# Mutating an antibody Fv against a mechanosensitive ion channel

The target is a mechanosensitive ion channel from Roseomonas mucosa.

Target sequence, possibly a single domain: MVEGPSLWSVLAETGAVDPAQPREQVRRVVLATGRDGCVAVLALGEIAPDFAGRPVLLALRMDGQALDPAALRLAVPGEVRGGRSVRDLARLEVLAPGEEPLPVPPGNAERH

Starting Fv, with the heavy chain (HC) and light chain (LC) each numbered sequentially: VH: EVQLQQSGPVLVKPGASVKISCKASGYTFTNNFMHWVRQSNGKSLEWIGRIYPSDGDTSYKHNFKDKASLTVDKSSSTAYMELHSLTSEDSAVYYCARLGSGYWGQGTTLTVSS VL: QAVVTQESALTTSPGETVTLTCRSSTGAVTGDHLVNWVQEKPDHLFTGLIAGTSNRLPGVPARFSGSLIGDKAALTITGAQTEDEAIYFCALGSGGVYVFGGGTKLTVL

The predicted pose of the binder on its target:
């Protein structure tokens, strides 16, 4: 069992995405980088509520146990392979072609 | 166009409870936090709390956890703040806000007077 | 409990660059504080300017920028204009809880 805020809500709280501008959302991706250097890519439209709205989480608890704040996980449900569920999350970024990346601090995913 | 439309001003006696509403439009209500803030004496701002409408989960500033109760109605895209056991110190303008997006309601003036 | 401190007042002139700061009593301000800058104009008109330390929000003029300078958050207005006369608040978040500063009254003469 995985518990934590949605990735979308974390991005929206940082100002990295505009919930009122779906046309801007479709042109963006999220890069999630683990401390081991693994990288997962999500199109913003996969998680945006006006589009696919997938419940991708920043896991704070797994099976009722709190995770180490320095070792947060990205939980991408419903996939046959787990390669996009990044462990030990070190960096989140929102990118569009030709624009500077917008960093998103993963530590602000604490339970509300 | 994002709008946060709050309920009108309220005048009540000490000890009363009130419920302030904030109707949201122009974005997906359920997947975005709603924050509540008050401004006393026209200057200082105090963050009261926030609610995640999808699951109703809340966080409160410690001194407000017994003063305020945040709820939502997802079907009407409306956030509510109930304020309890009011005193004259609770007289202020109360705002709902989307802090990460910069949108604020117009404010609801609460006057607690004997 | 954190105390967030801002300059009480600053004066500038049209065309000048002015920097407002936001300090926390608990230590250095970092990106984890999700620094928000909010503008209040007369009759309680509140508008968000910056979220996430440096992310300029929709419709906000490019002359507004947010950053971290030393241990503080900063809002810089590059080329201040008379309509920028307002009260500016910062808010610092940690653990899902936010604290506002006392606000800076900016006068543009």
């Amino acid at each position: 069992m995985v518990e934590g805020p949605s990735l979308w809500s974390v991005l929206a709280e940082t100002g990295a995405v505009d919930p009122a501008q779906p046309r801007e959302q479709v042109r963006r991706v999220v890069l999630a980088t683990g401390r081991d250097g693994c990288v997962a890519v999500l199109a913003l439209g996969e998680i945006a509520p006006d589009f696919a709205g997938r419940p991708v989480l920043l896991a704070l608890r797994m099976d009722g146990q709190a995770l180490d704040p320095a070792a947060l996980r990205l939980a991408v449900p419903g996939e046959v392979r787990g390669g996009r569920s990044v462990r030990d999350l070190a960096r989140l970024e929102v990118l569009a072609p030709g624009e500077e990346p917008l960093p998103v601090p993963p530590g602000n995913a604490e339970r509300h | 166009e994002v709008q946060l439309q709050q309920s009108g001003p309220v005048l009540v006696k000490p000890g009363a409870s009130v419920k302030i509403s904030c109707k949201a439009s122009g974005y997906t209500f359920t997947n975005n936090f709603m924050h509540w803030v008050r401004q006393s004496n026209g200057k200082s701002l105090e963050w009261i709390g926030r609610i995640y409408p999808s699951d109703g989960d809340t966080s409160y500033k410690h001194n407000f956890k017994d003063k305020a109760s945040l709820t939502v109605d997802k079907s009407s895209s409306t956030a509510y703040m109930e304020l309890h056991s009011l005193t004259s110190e609770d007289s202020a303008v109360y705002y709902c806000a989307r802090l990460g997006s910069g949108y604020w309601g117009q404010g609801t003036t609460l006057t607690v007077s004997s | 409990q954190a105390v967030v401190t801002q300059e009480s007042a600053l004066t500038t002139s049209p065309g000048e660059t002015v920097t407002l700061t936001c300090r926390s009593s608990t230590g250095a301000v970092t990106g984890d504080h999700l620094v928000n800058w909010v503008q209040e104009k007369p009759d309680h008109l509140f508008t968000g300017l910056i979220a996430g330390t440096s992310n300029r929000l929709p419709g906000v003029p490019a002359r507004f920028s947010g950053s971290l300078i030393g241990d503080k958050a900063a809002l810089t207005i590059t080329g201040a204009q008379t309509e920028d006369e307002a009260i500016y608040f910062c808010a610092l978040g940690s653990g899902g809880v936010y604290v506002f500063g006392g606000g800076t009254k900016l006068t543009v003469l």

Every structure and every statement about binding here comes from computational prediction, not from measurement.

## 1. HC N31D

HC N31, in CDR-H1, rests against target P49. Changing it to aspartate brings a large predicted loss, and the Fv can no longer be placed reliably on the target. The two side chains are nearly the same size, so charge is the likely problem, perhaps because target D50 lies next to that proline. The starting design stays.

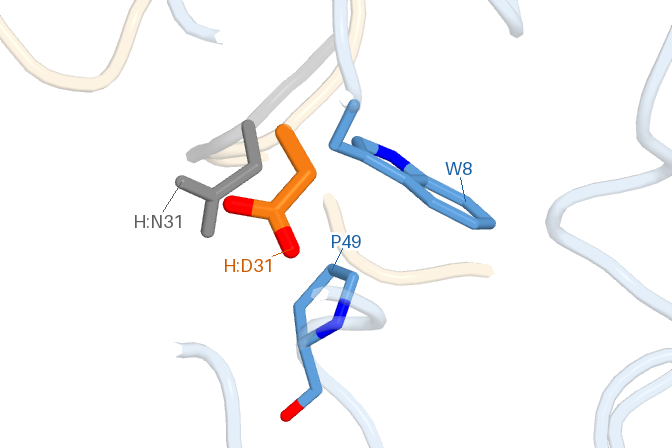
HC N31D is overlaid on the earlier pose, with the old side chain gray, the new one orange, and target W8 and P49 blue. In every panel, a dashed line is a polar contact in that particular model; the text follows the consensus of the predictions, so the two can differ.

## 2. HC N31S, LC D32I, LC G52S

Here HC N31, against target P49, becomes serine. LC D32 in CDR-L1, which grazes target P105, becomes isoleucine, and LC G52 in CDR-L2, which shares a backbone hydrogen bond with target T14, becomes serine. Predicted affinity is far lower than at the start. There is no dependable pose to inspect, and the loss cannot be assigned to any one mutation.

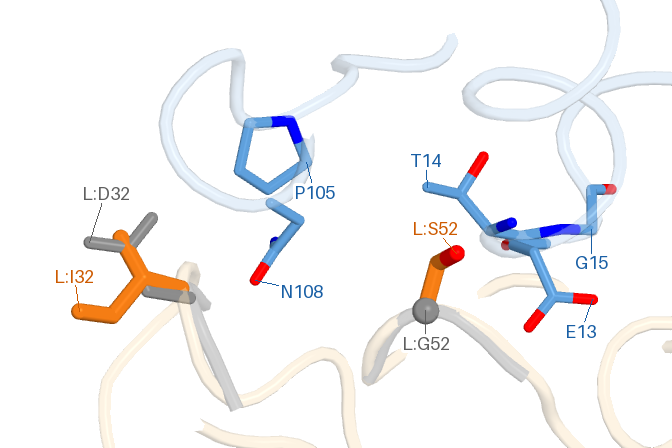
LC D32I and G52S are overlaid on the earlier pose, near target E13 to G15, P105 and N108.

## 3. LC H33F

LC H33 sits in CDR-L1 without any consistent contact with the target. Phenylalanine here gives a predicted gain, making this the best design so far. The new ring only brushes target P105, but LC N55 picks up a hydrogen bond to the backbone of target P103. A nonpolar ring may help this proline-rich stretch settle against the LC, so the benefit could be largely indirect.

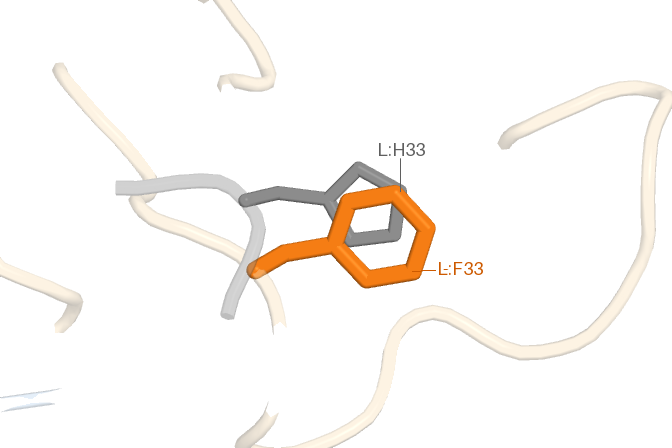
LC H33F is shown with no target residue close enough to be drawn.

## 4. HC N31H, LC S94Y

HC N31, still against target P49, becomes histidine, while LC S94 in CDR-L3, just touching target G107, becomes tyrosine. Predicted affinity is higher than for design 3, and both mutations are carried forward.

HC H31 keeps the contact with target P49, and its backbone now hydrogen bonds to target W8. LC Y94 lies against target N108. Either ring could be supplying useful packing surface, and their contributions cannot be separated.

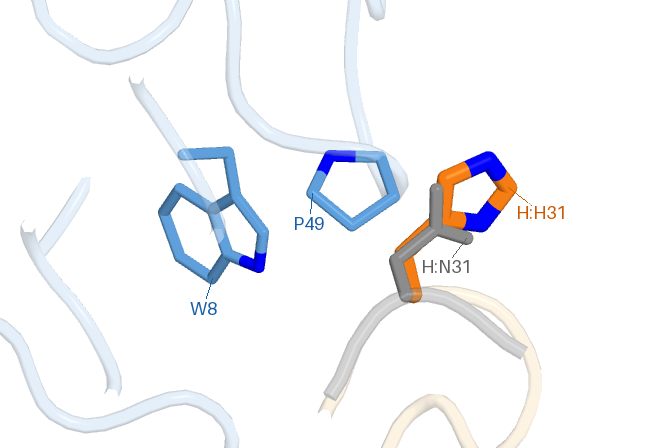
HC N31H is shown with target W8 and P49.

## 5. LC L34N, G93Q, Y94S, G95Q

LC L34 in CDR-L1, which contacts target T14, P105 and A109, becomes asparagine. In CDR-L3, LC Y94, against target N108, returns to serine, and glutamines replace the flanking glycines. Of these, LC G93 grazes target A109, and LC G95 grazes target N108, A109 and R111. The result is a predicted gain over design 4, and this becomes the best design so far.

LC N34 stays against target T14 and adds a hydrogen bond to the backbone of target E13. LC Q93 and S94 make only light contact, but the main chain of LC Q95 bonds to that of target G107, and the main chain of LC D32 to those of target G107 and N108. The set probably works together to line up the LC loops with the target's C-terminal tail.

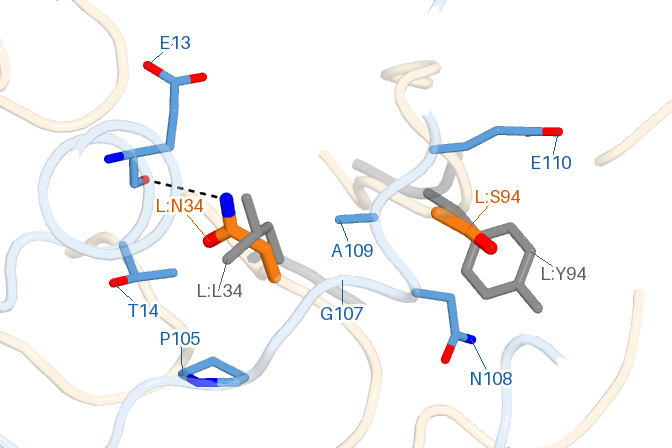
LC L34N and Y94S are shown with target E13, T14, P105 and G107 to E110.

## 6. LC D32E, S94Y

LC D32, now paired with the backbone of target G107 and N108 and resting on the latter, is lengthened to glutamate. LC S94, which brushes the same residues, becomes tyrosine. Predicted affinity is lower, so design 5 stands.

Neither new residue holds a consistent contact, and LC N34 loses its packing against target T14. Tyrosine was accommodated in design 4, which suggests that the difficulty lies in fitting this pair into the present loops.

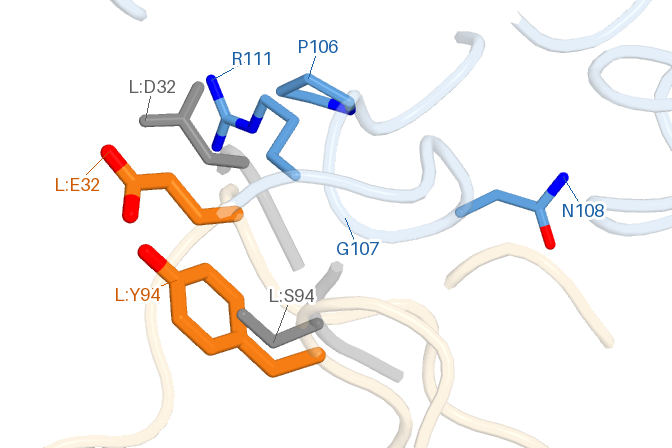
LC D32E and S94Y are shown with target P106, G107, N108 and R111.

## 7. HC N32Y, F33Y

Adjacent CDR-H1 residues both become tyrosine. HC N32 hydrogen bonds to target W8 and touches target P19, while HC F33 lies across S9 and E13 of the target's helix. A large predicted loss follows.

HC Y33 keeps the same partners, and HC Y32 contacts target W8, A12 and P19 but lacks the hydrogen bond. Further along the loop, HC Y27 leaves target A20, and HC T28 releases target P49 and D50. The extra bulk seems to lever that end of CDR-H1 away.

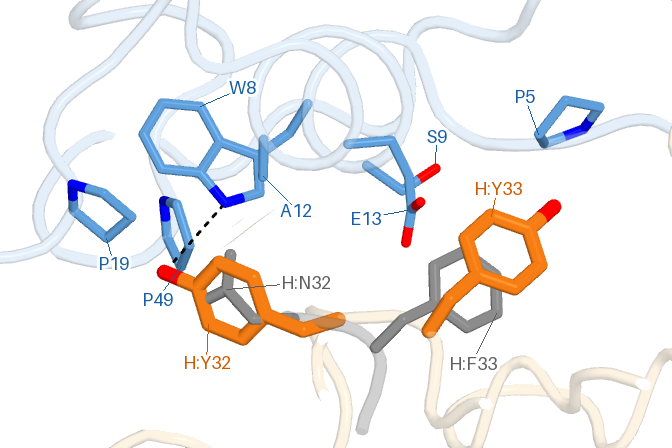
HC N32Y and F33Y are shown with target P5, W8, S9, A12, E13, P19 and P49.

## 8. HC N32Y

Now HC N32, the partner of target W8 and P19, becomes tyrosine on its own. Predicted affinity is again far lower than for design 5, so this mutation needs no help from HC F33Y to do harm.

The tyrosine hydrogen bonds to target W8 and packs against W8, A12 and P19, which looks attractive locally. But the pose shifts, and although HC F33 reaches target P5, HC Y27 and T28 lose the same contacts as in design 7. The site probably has too little room for a ring when the rest of the loop is seated.

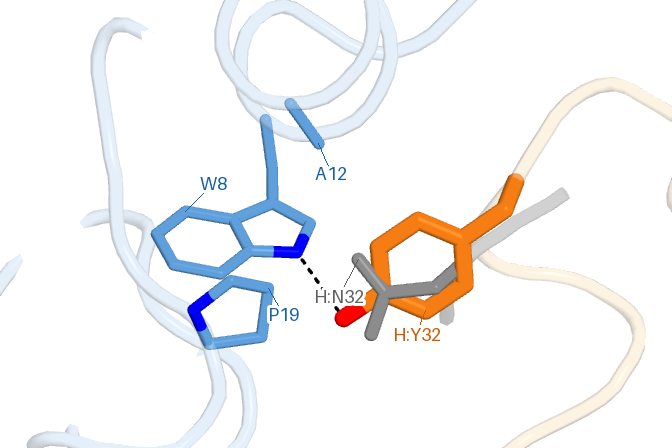
HC N32Y is shown with target W8, A12 and P19.

## 9. HC H31S, LC D32E

Serine replaces HC H31, which contacts target P49 and bonds through its backbone to target W8. Glutamate replaces LC D32, the backbone partner of target G107 and N108. Together they produce a large predicted loss against design 5 and leave no reliable pose. The mutations lie in separate parts of the interface, and this design alone cannot say which matters.

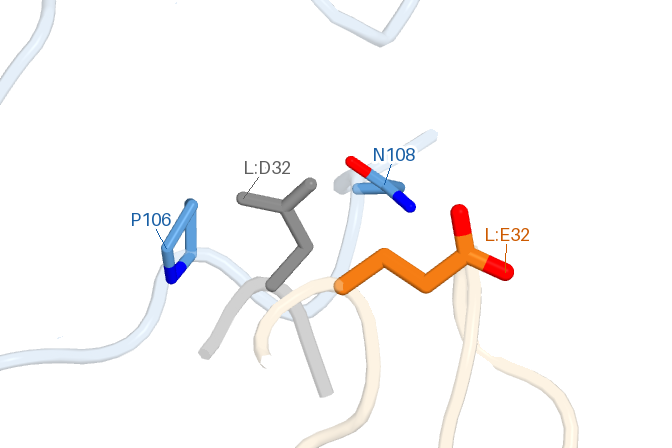
LC D32E is overlaid on the earlier pose, beside target P106 and N108.

## 10. HC H31S

This time the only change is serine for HC H31, beside target W8 and P49. Predicted affinity is far lower, again without a trustworthy pose, so this mutation would be enough to account for design 9.

Serine could in principle make the same backbone hydrogen bond, which points to the side chain. It may be too short to cover target P49 as asparagine and histidine do, whereas aspartate has the reach but an unsuitable charge.

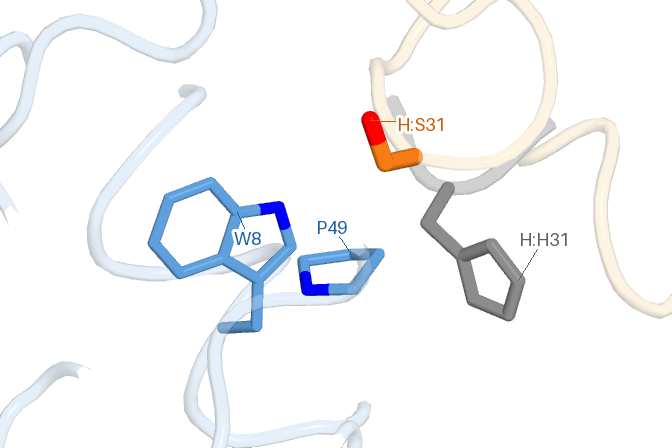
HC H31S is shown with target W8 and P49.

## 11. HC R50P, LC N55S

HC R50 in CDR-H2, which forms a salt bridge with target E13, becomes proline. LC N55 in CDR-L2, which hydrogen bonds to the backbone of target T14 and P103 and lies against target G15, becomes serine. The predicted loss is large, and no convincing complex emerges.

Proline removes a countercharge for target E13 and may distort the strand, while serine may not span the gap that asparagine bridges. Either could be responsible. Design 5 remains the best design so far.

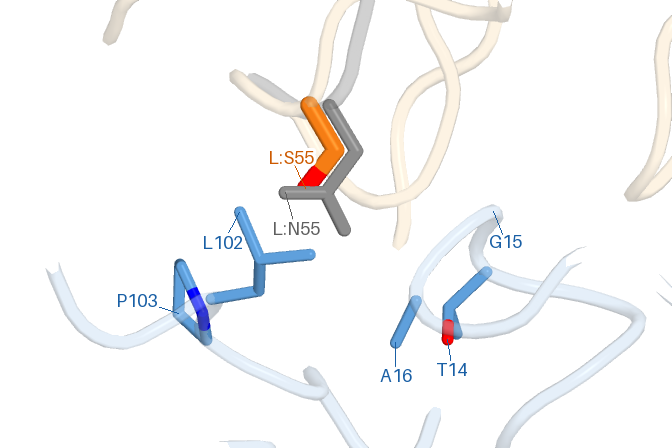
LC N55S is overlaid on the earlier pose, with target T14 to A16, L102 and P103.

## 12. LC F33W, G96L

LC F33, in glancing contact with target P105, grows to tryptophan, and LC G96 in CDR-L3, which has no regular target partner, becomes leucine. Compared with design 5, predicted affinity is much lower.

LC W33 still only grazes target P105, while LC L96 reaches target E13. Meanwhile LC D32 loses its packing against target N108, LC N34 its packing against target T14, and LC Q95 its backbone bond to target G107. Added bulk at one or both sites probably disturbs how CDR-L1 and CDR-L3 sit together.

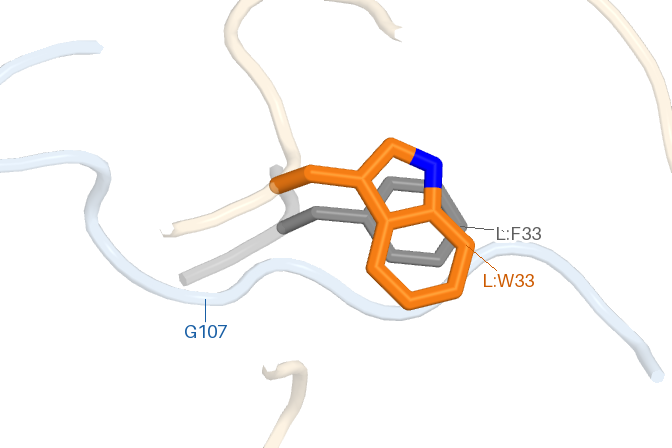
LC F33W is shown with target G107.

## 13. HC D57N, LC F33M

HC D57 in CDR-H2 becomes asparagine; it paired with target R111 at the start but has no lasting contact in design 5. LC F33, at the edge of target P105, becomes methionine. This gives a predicted loss, and neither is kept.

Neither new residue engages the target consistently. LC P58 gains contact with target D18, but LC D32 loses its hold on target G107 and N108. Since that residue adjoins LC 33, flexible methionine may support the loop less well than phenylalanine, though the HC mutation could also contribute.

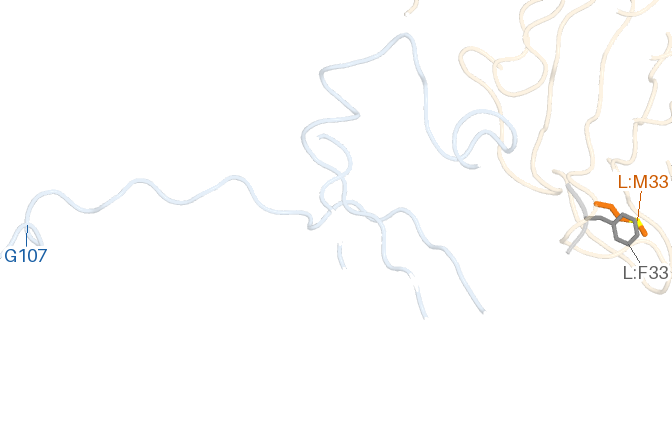
LC F33M is shown with target G107.

## 14. HC G100E

HC G100 in CDR-H3 lightly touches target A12, E13 and G15. With glutamate here, predicted affinity is far lower than for design 5, and the pose becomes uncertain. Glycine probably lets the end of the target's helix approach closely. Glutamate would both crowd that space and put a negative charge near target E13.

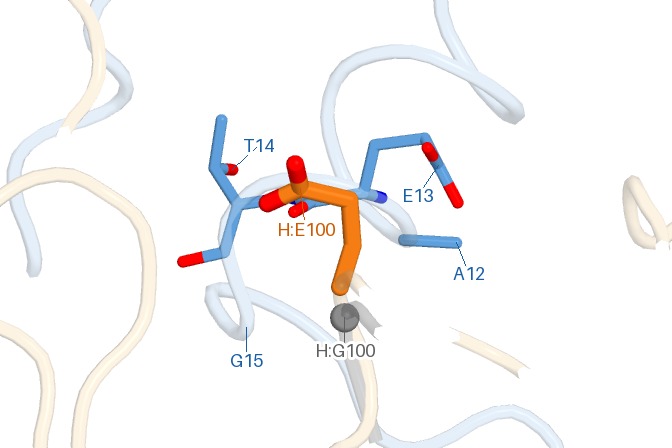
HC G100E is overlaid on the earlier pose, with target A12 to G15.

## 15. HC T58S, HC R98L, LC A51H, LC N55T

HC T58 in CDR-H2, with no persistent contact, becomes serine, and HC R98 in CDR-H3, salt-bridged to target E13 in design 5, becomes leucine. Framework residue LC A51, against target T14, becomes histidine. LC N55, which bonds to the backbone of target T14 and P103 and touches target G15, becomes threonine.

The combination brings a large predicted loss and has no credible pose. Losing a charge near target E13, crowding target T14 and disrupting the bonds to the target's backbone are all plausible causes, but none is tested alone.

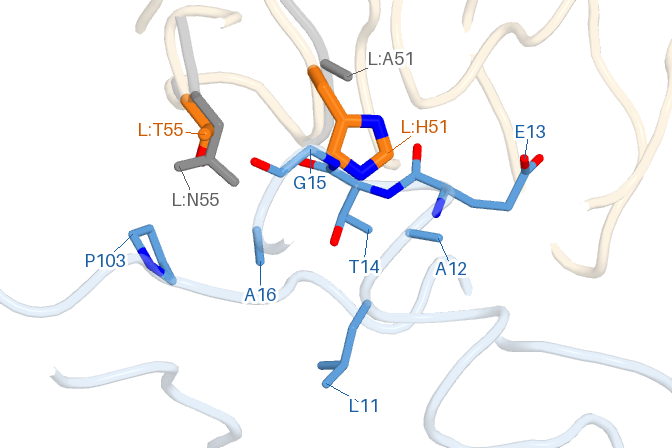
LC N55T and A51H are overlaid on the earlier pose, with target L11 to A16 and P103.

## 16. LC G52A

LC G52, whose backbone bonds to that of target T14, gains a methyl group. Predicted affinity is far lower, leaving design 5 in place.

The backbone bond survives and the alanine touches target A16, but the pose moves. HC R50 gains contacts with target E13 and E110, and HC D57 with target R111. In exchange, HC Y27 and T28 lose their packing against target A20 and P49, and HC N32 its hydrogen bond to target W8. The fit at LC 52 seems so close that even a methyl group displaces the target from CDR-H1; the serine in design 2 may do likewise.

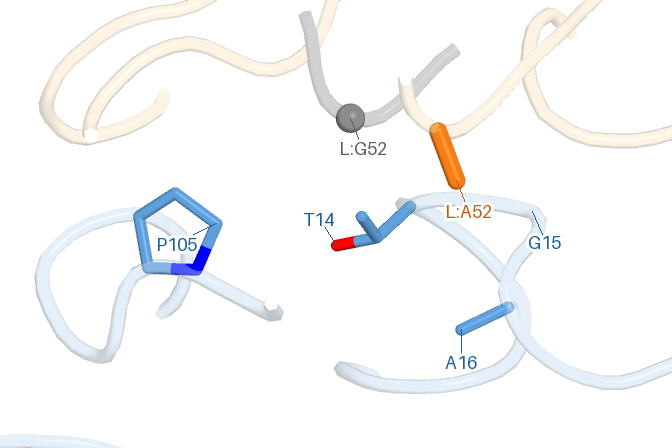
LC G52A is shown with target T14, G15, A16 and P105.

## 17. LC D32E, S94Y, G96A

LC D32, backbone-paired with target G107 and N108, becomes glutamate, and LC S94, which brushes those residues, becomes tyrosine. LC G96, without a regular target contact, becomes alanine. Predicted affinity is higher than for design 5, and all three mutations are kept.

LC E32 retains the backbone bonds and contacts target A109, while LC Y94 lies against target A109 and R111. LC T26 also reaches target R111, and LC Q95 adds packing against target N108 and a backbone bond to target A109.

Only LC G96A separates this from design 6, so in this setting it turns a predicted loss into a gain. The alanine has no consistent target contact to explain that. It may restrain CDR-L3 in a shape that suits the tail, without the bulk of the leucine in design 12.

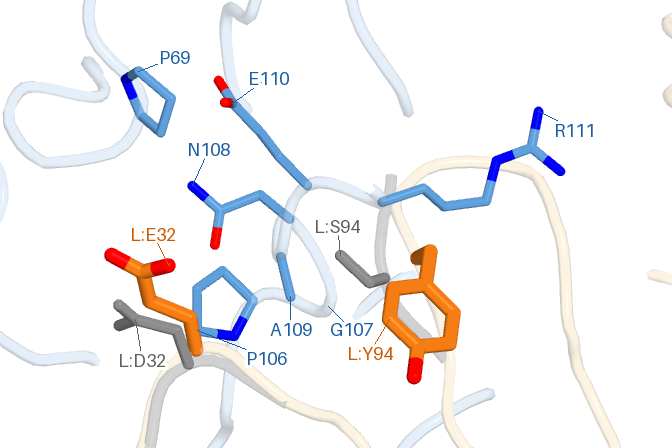
LC D32E and S94Y are shown with target P69 and P106 to R111.

## What the predictions favor

Design 17 is the best overall, with far higher predicted affinity than the start. It carries HC N31H and LC D32E, H33F, L34N, G93Q, S94Y, G95Q and G96A.

Final sequence: VH: EVQLQQSGPVLVKPGASVKISCKASGYTFTHNFMHWVRQSNGKSLEWIGRIYPSDGDTSYKHNFKDKASLTVDKSSSTAYMELHSLTSEDSAVYYCARLGSGYWGQGTTLTVSS VL: QAVVTQESALTTSPGETVTLTCRSSTGAVTGEFNVNWVQEKPDHLFTGLIAGTSNRLPGVPARFSGSLIGDKAALTITGAQTEDEAIYFCALQYQAVYVFGGGTKLTVL

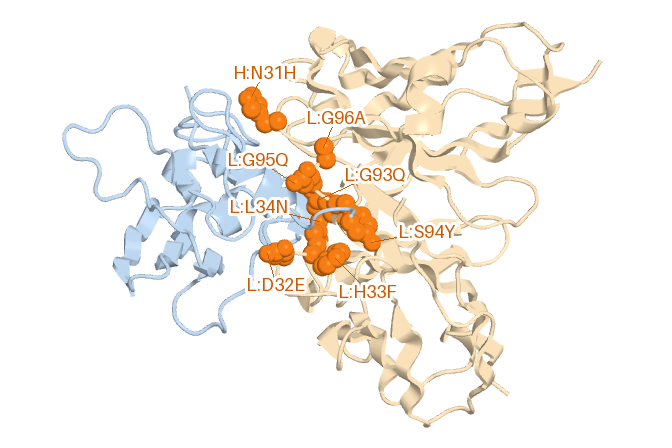
The final complex is shown with the target pale blue, the binder pale orange and the side chains that differ from the start as orange spheres.

Around target E13, the predictions favor positive charge and hydrogen-bond donors, supplied by HC R50, HC H35 and LC Y98, with the rings of HC F33 and Y52 against the helix. Just beyond, at target T14 and G15, they favor small residues at LC 51, LC 52 and HC 100, and asparagines at LC 34 and 55 to bond to the target's backbone.

CDR-H1 does best with histidine at HC 31 against target P49 and a compact asparagine at HC 32 for target W8, leaving HC Y27 on target P19 and A20, and HC T28 on target P49 and D50. The target's tail, from G107 to R111, is held by the backbones of LC E32 and Q95 and by packing from LC F33, Q93 and Y94. The LC E32 and Y94 pair is favored only when alanine accompanies it at LC 96.

The predictions argue against serine or aspartate at HC 31, tyrosine at HC 32, glutamate at HC 100 and even alanine at LC 52. Less directly, they also discourage removing the arginines near target E13 or putting tryptophan or methionine at LC 33. Above all, they disfavor a new local contact that comes at the cost of unseating CDR-H1 or the target's tail.